Substitutions in a minibinder against the copper chaperone PCu(A)C

The target was the copper chaperone PCu(A)C from Pseudomonadota, possibly a single domain of it: MKKLLIASLLTITASAWAQTVTVKVDGAWVRGTVATQKATGAFMRLTASAQSRLVSVSSPVAGVAEIHEMSMENDVMKMRQVDGLDLKANRATDLKPGGFHIMLMDLKAPLKGGDMVPMTLTFEDADKKTFTRDLTVPVTALGKGKMPNAQKPDMTKEMKPGEHSH

The starting design was a 73-residue minibinder: QTEFEKEMLEKLKEYAKEEINEESLIKLLNKLMAKAPEKYKDYEILEVEVIDDKIINLFYKKDGKIKVASVKR

This is the structural model for those sequences.
């Protein structure tokens, strides 16, 4: 009698719970462009709940999107297109400058800071079944580079043009 | 290495030294190509990456292939 009750509990635990693979996306951003640029990069952190693979990216703002891997070999930067990016269960995988990233190409219009980019990520689970995540990704402003020091108080004559107010 | 690629590298060095900003870098390179469009028809400036505030990559297309110009800060 007691052994049959234990067997009933094991039957309940043998019931398969379908687990949906989820992919958490953190810190997604797209680099802004100037008017004549036709490409930019997209970056993010991905954390999958189970072993999976990012296999494609698309966006209506770009004609082509590719996954690229950057690496440093003997002080030489190398780049290659990859067919997919493996995501280990519950480990963050970074798409960042100098590593894996998404290159958005054949852009239909310039991307300005504050724009929002719709993006679809396609994944495969361990059984090769595909699933998707739809994102809306902010564009960061182009031109985070530093200006000449315009706040410099030195008012010497023969100053550089960038030191004069206009 | 072409004349344009040499100019590209020089401007990338100026950017790395903070003598110009990224918008100025991109605008200048596109302006140089626009001055001789037939000569530079196979070039396209793609994107800039900055790695750990130390390495700067400029991605460009030449003859349908993606290439990288790199400098260190």
């Amino acid at each position: 009698m007691k052994k049959l009750l234990i067997a009933s509990l094991l039957t309940i635990t043998a019931s398969a719970w379908a687990q949906t693979v989820t992919v958490k996306v953190d810190g997604a951003w797209v680099r802004g462009t100037v008017a004549t640029q036709k490409a930019t990069g997209a970056f993010m952190r991905l954390t999958a709940s189970a072993q999976s693979r990012l296999v494609s990216v698309s966006s209506p703002v770009a004609g082509v999107a590719e996954i690229h891997e950057m690496s440093m070999e003997n002080d030489v930067m190398k780049m290659r297109q990859v067919d997919g990016l493996d995501l280990k269960a519950n480990r963050a995988t970074d798409l960042k400058p100098g590593g894996f990233h998404i290159m958005l190409m054949d852009l239909k219009a310039p991307l300005k800071g504050g724009d929002m980019v719709p993006m679809t990520l396609t994944f495969e689970d361990a059984d090769k079944k595909t699933f998707t995540r739809d994102l809306t990704v902010p564009v960061t402003a182009l031109g985070k580079g530093k200006m000449p020091n315009a706040q410099k108080p030195d008012m010497t004559k023969e100053m550089k043009p960038g030191e004069h107010s206009h | 290495q072409t004349e344009f690629e040499k100019e590209m590298l020089e401007k990338l060095k100026e950017y790395a030294k903070e003598e110009i900003n990224e918008e100025s870098l991109i605008k200048l390179l596109n302006k140089l190509m626009a001055k001789a469009p037939e000569k530079y028809k196979d070039y396209e400036i793609l994107e800039v990456e900055v790695i750990d505030d130390k390495i700067i990559n400029l991605f460009y297309k030449k003859d349908g292939k993606i290439k990288v110009a790199s400098v260190k800060r």

Every structure and binding outcome described here was predicted by computation, and none was measured.

Trial 1 made I51M in the binder's first strand and was predicted to underperform the starting design. I51 had rested against P97 and G98 in a target loop. With methionine, the binder could not be placed reliably, so there were no new contacts to compare. A compact, branched side chain may have suited this loop better than a long, flexible one.

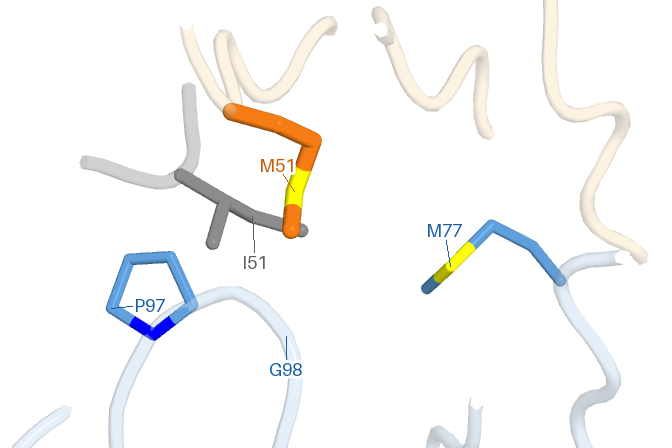
I51M laid onto the earlier pose near target M77, P97 and G98, with the old side chain gray, the new one orange and target residues blue. Each close-up shows one of several predicted models, with close polar atoms joined by dashes; a bond that most other predictions lack is treated as absent in the text.

With E49D, also in the first strand, the binder's predicted hold loosened in trial 2. E49 had touched target P97 and hydrogen-bonded to target H101 and the backbone of G98. This variant also lacked a dependable pose. Aspartate kept the charge but was one carbon shorter, which suggested that reach mattered.

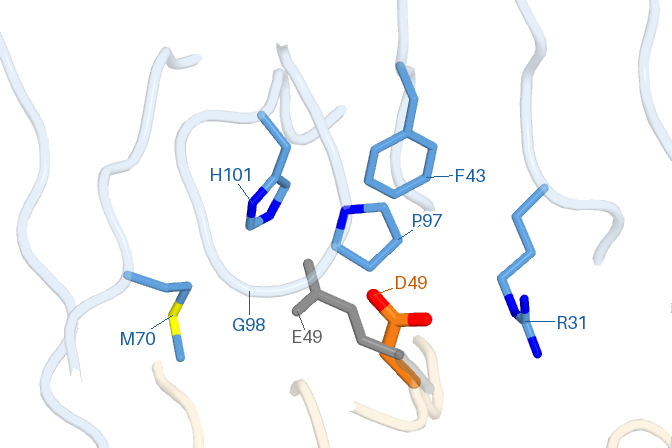
E49D laid onto the earlier pose near target R31, P97, G98 and H101.

For I26L, in the binder's second helix, the model expected binding to rise sharply in trial 3. Leucine kept the isoleucine's contacts with target V34 and Q37 and also reached target L142. Elsewhere, binder E49 gained a salt bridge to target R31 and binder V68 met target M77, while some other strand contacts lapsed. The different branching may have let the whole binder settle more favorably. I26L was carried forward.

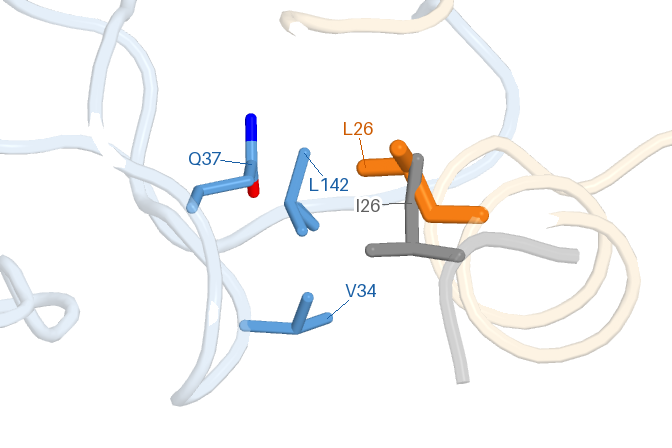
I26L with target V34, Q37 and L142.

Trial 4 made V50Q in the first strand and was predicted to fall short of the running best. Valine had only grazed target G145, and glutamine found no lasting partner. The binder shifted, bringing its E23 against target V34 but taking its L26 off target L142. The cost may have come from that rearrangement.

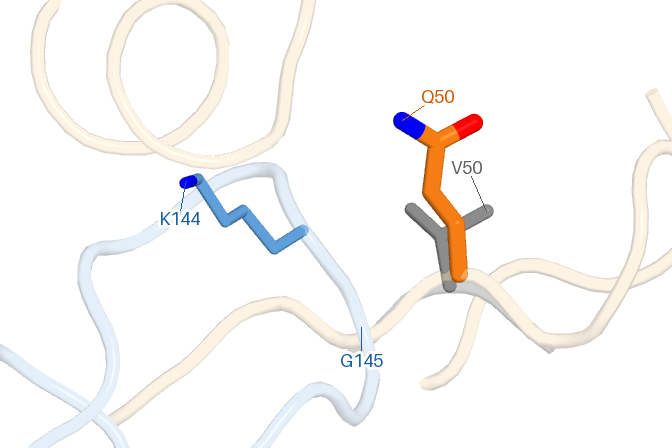
V50Q with target K144 and G145.

With E23D in the second helix, the modelled hold loosened greatly in trial 5. Glutamate and aspartate both lay against target L142 and carried the same charge, so the contacts did not explain the loss.

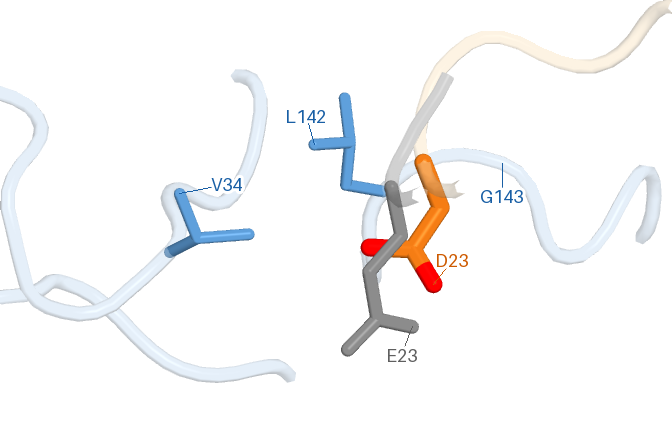
E23D with target V34, L142 and G143.

For L29H, further along that helix, the model expected binding to rise in trial 6. Leucine had made no consistent contact, whereas histidine lay against target V34 and Q37. Binder M33 and E47 also gained contacts with target T36 and Q37, respectively, and binder L46 formed a backbone hydrogen bond with target K38. A closer fit along this partly polar loop apparently outweighed the loss of binder E22's salt bridge to target R31 and of the contacts from binder E23 and L26 to target L142. L29H joined I26L in the running best.

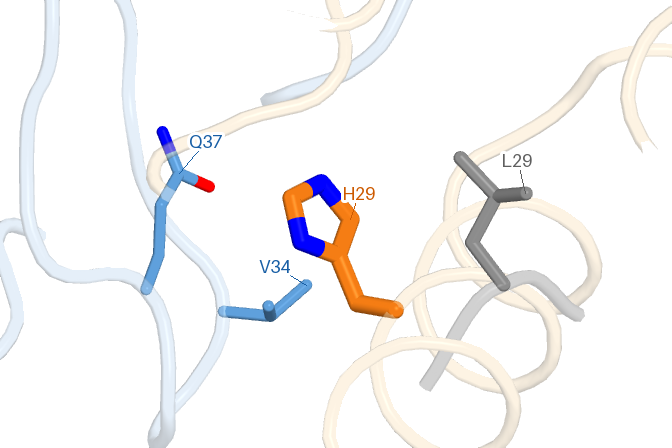
L29H with target V34 and Q37.

Trial 7 placed I66Y in the third strand and was predicted to underperform the running best. Isoleucine had sat against target H68, M79, M103 and M105. Tyrosine added a hydrogen bond to target E66 but lost target M103, and the backbone bond from binder L46 to target K38 also went. The ring probably fitted this methionine-rich patch less well than an aliphatic side chain.

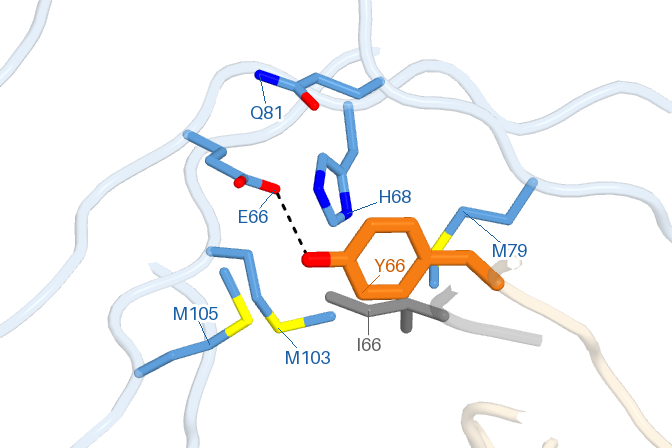
I66Y with target E66, H68, M79, M103 and M105.

With N57A in the second strand, the predicted hold weakened in trial 8. Asparagine had brushed target M70 and M77, while alanine brushed only M70. Binder E47 lost its salt bridge to target R31, and binder S70 left target M77, so N57 may have helped position the sheet despite its light contact.

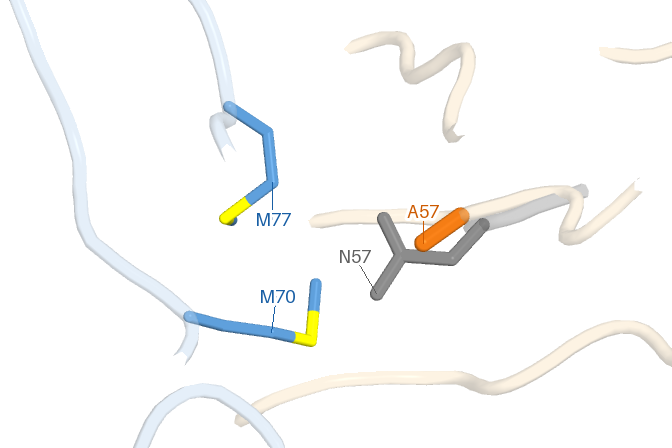
N57A with target M70 and M77.

For I66H, the model expected binding to fall in trial 9. Like tyrosine, histidine hydrogen-bonded to target E66 and kept target H68, M79 and M105 while giving up M103. New contacts elsewhere included binder V68 with target M79, but binder E44 also came near the like-charged target D106. Again, a polar bond seemed a poor exchange for aliphatic packing.

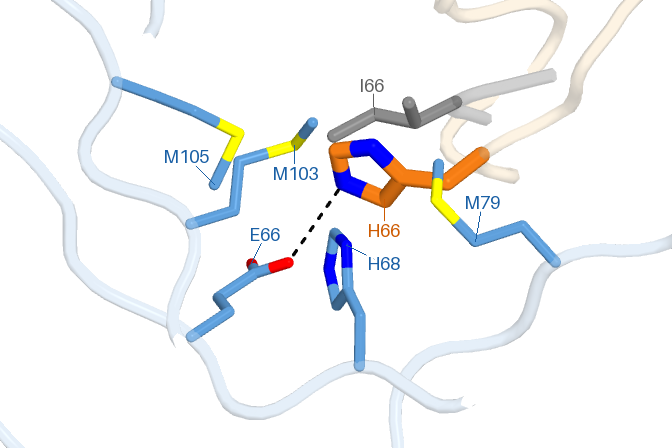
I66H with target E66, H68, M79, M103 and M105.

Trial 10 made L26E and was predicted to roughly match the running best, which kept its leucine. By this stage L26 touched only target V34, and glutamate did the same. Its carbon stem presumably supplied that contact while the charge stayed exposed to water.

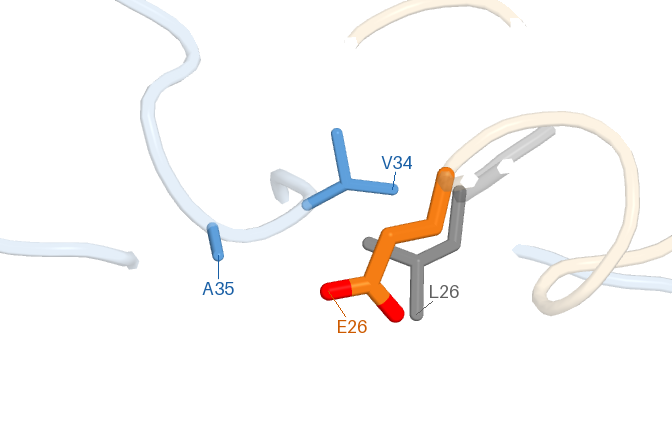
L26E with target V34 and A35.

With H29R, the computed hold loosened greatly in trial 11. Arginine kept the histidine's contact with target Q37 but lost target V34. Binder L46 lost its backbone bond to target K38, and binder E47 came away from target Q37 and A39. The long, charged side chain probably disturbed how this loop met both helix and strand.

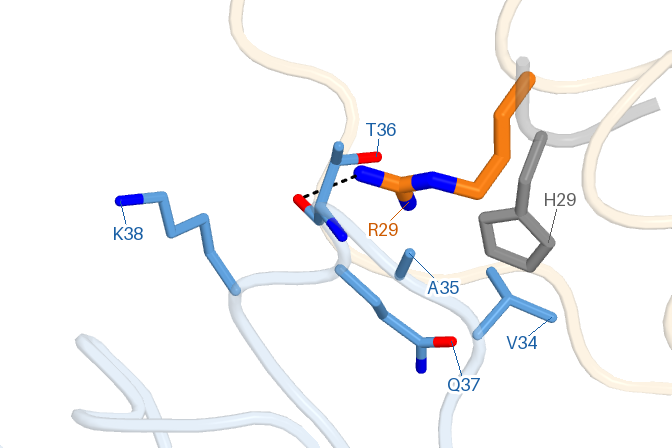
H29R with target residues V34 through K38.

For H29F, the model expected binding to fall in trial 12. Phenylalanine held neither target V34 nor Q37, and the binder moved. The contacts that had arrived with histidine disappeared, and older ones returned, including binder E22's salt bridge to target R31. An aromatic ring alone was evidently insufficient, and histidine's smaller size or polarity may have been what suited the loop.

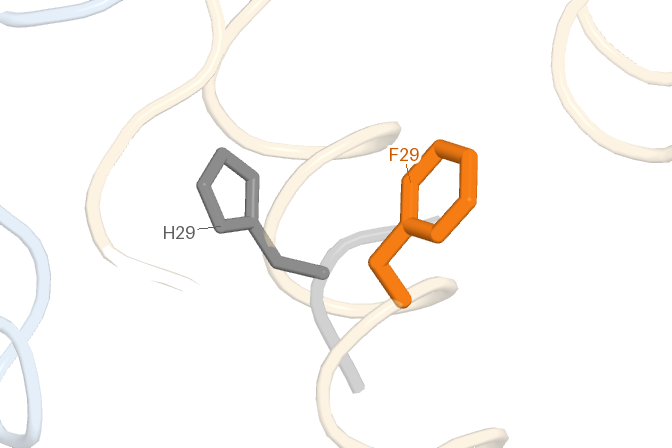
H29F, with the old binder laid onto the new pose.

Trial 13 made E49L and was predicted to underperform the running best by a wide margin. Glutamate had both lain against target R31 and formed a salt bridge with it. Leucine kept the contact but could not pair with the charge, the likeliest reason for the drop. Binder E47 also lost target A39, and binder I66 lost target M103.

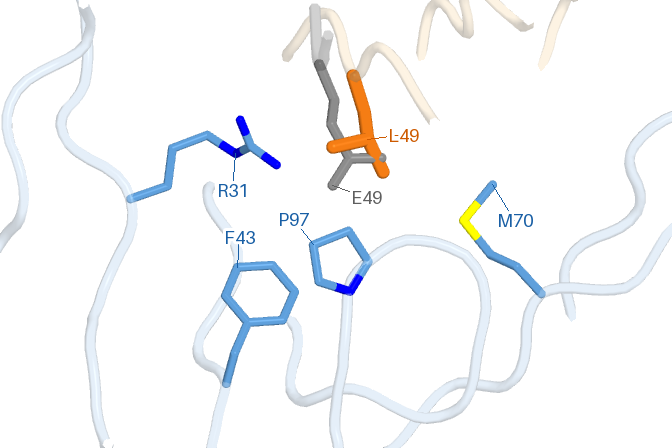
E49L with target R31, F43, M70 and P97.

With D52I, in the loop after the binder's first strand, the predicted hold loosened in trial 14. Aspartate had no regular partner, while isoleucine reached target P153, and binder S70 lost target M77. Aspartate often suits tight turns, so the added contact may have come at the expense of the loop's shape.

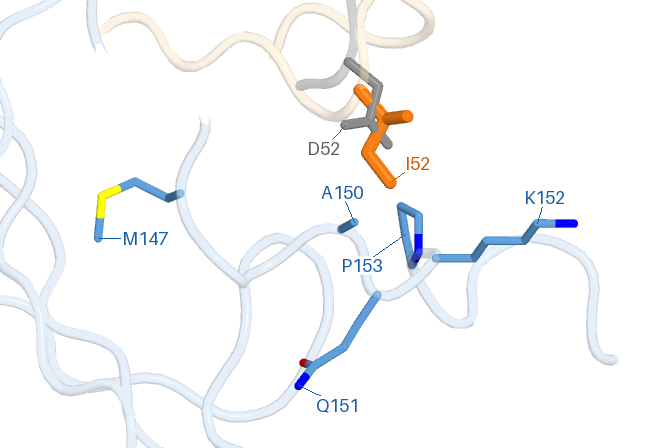
D52I with target M147 and A150 through P153.

For V50Q, now made in the design carrying H29, the model expected binding to fall in trial 15. Neither valine nor glutamine engaged the target steadily. Binder L25 gained target V34, while binder M33 lost target T36. Since the substitution had fared worse in both backgrounds, valine's preference for strands may have supported the neighboring interface residues.

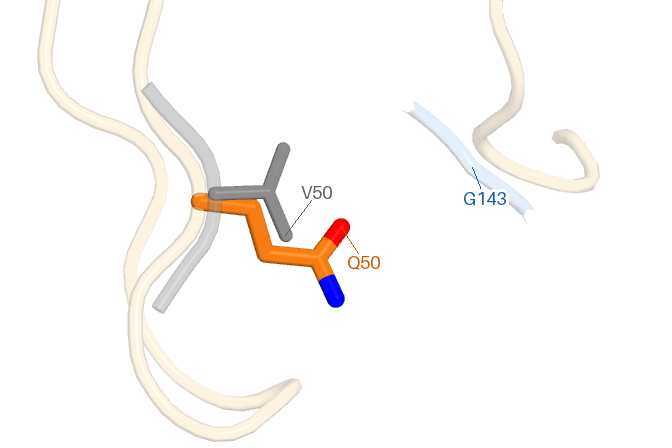
V50Q with target G143.

Trial 16 placed E47F in the first strand and was predicted to fall far below the running best. Glutamate had formed a salt bridge with target R31 while lying along target Q37, A39 and T40. Phenylalanine kept that packing and added target M103, but the salt bridge went, as did binder L46's backbone bond to target K38. Extra hydrophobic contact apparently could not replace these polar links.

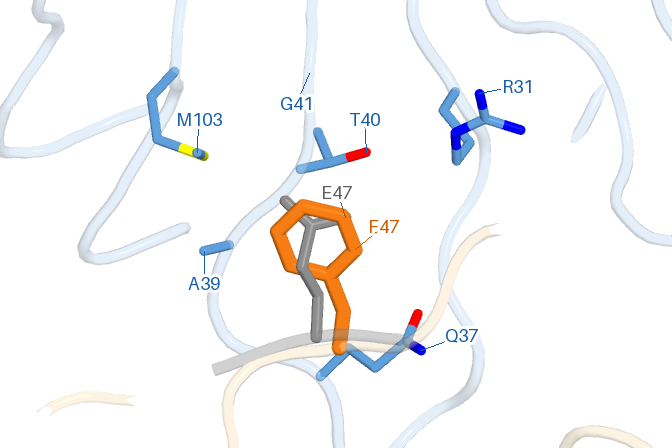
E47F with target R31, Q37, A39, T40 and M103.

With E47Y, the modelled hold loosened in trial 17. Tyrosine touched the same target residues as phenylalanine and likewise cost the salt bridge and the backbone bond. The penalty was smaller, perhaps because binder M33 and S70 stayed on target T36 and M77, contacts lost with phenylalanine.

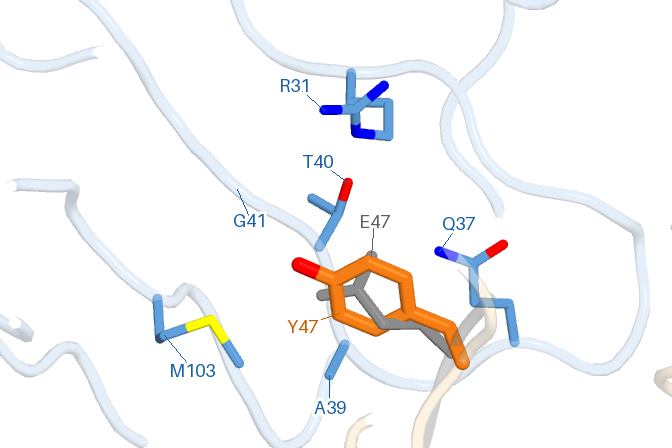
E47Y with target R31, Q37, A39, T40 and M103.

For I66V, the model expected binding to rise in trial 18. Valine kept the isoleucine's contacts with target H68, M79, M103 and M105, so the contacts alone did not explain the gain. A smaller branched side chain may have sat more easily against the methionines. I66V was kept.

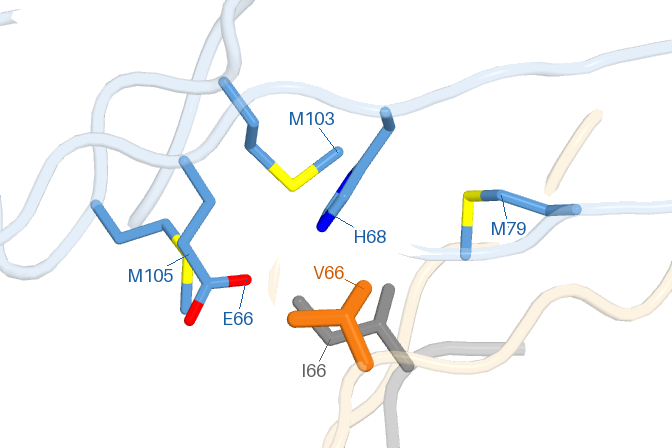
I66V with target E66, H68, M79, M103 and M105.

The best design overall was I26L/L29H/I66V, which had a confidently modelled interface and was predicted to bind far better than the start: QTEFEKEMLEKLKEYAKEEINEESLLKLHNKLMAKAPEKYKDYEILEVEVIDDKIINLFYKKDGKVKVASVKR

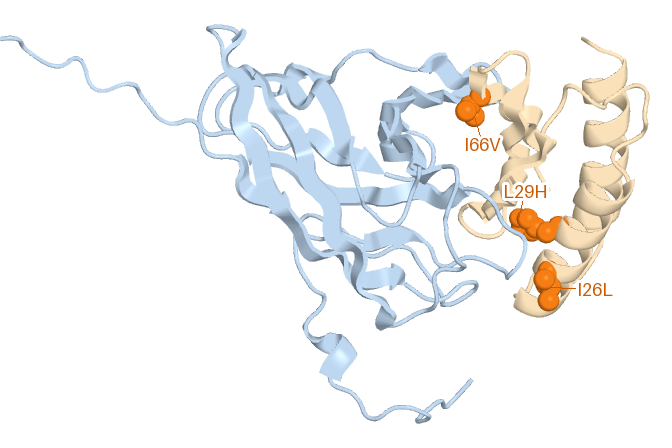
The final complex, with the target pale blue, the binder pale orange and the I26L/L29H/I66V side chains as orange spheres.

The predictions favored a binder that engaged the target's R31, its loop from V34 to K38, and its methionine-rich strands together. Target R31 was best served by glutamates at binder positions 47 and 49. Along the loop, they favored histidine at binder position 29 over leucine, phenylalanine or arginine, and leucine over isoleucine at 26, although glutamate did about as well there once H29 was present. Against target H68, M79, M103 and M105, they favored a small, branched, nonpolar side chain at binder position 66. The final interface also included binder N30 and M33 on the target loop, the backbone of binder L46 bonded to target K38 and A39, and binder F59 and V68 on the target methionines, but none of those positions was varied.

The predictions argued against aromatic rings at binder positions 47 and 66, against shortening binder E23 or E49, and against removing the charges that faced target R31. They also favored keeping binder I51, along with V50, D52 and N57, which made little direct contact. A new hydrogen bond or hydrophobic contact generally did not improve predicted binding when it came at the cost of the existing fit to the target's loop or methionines.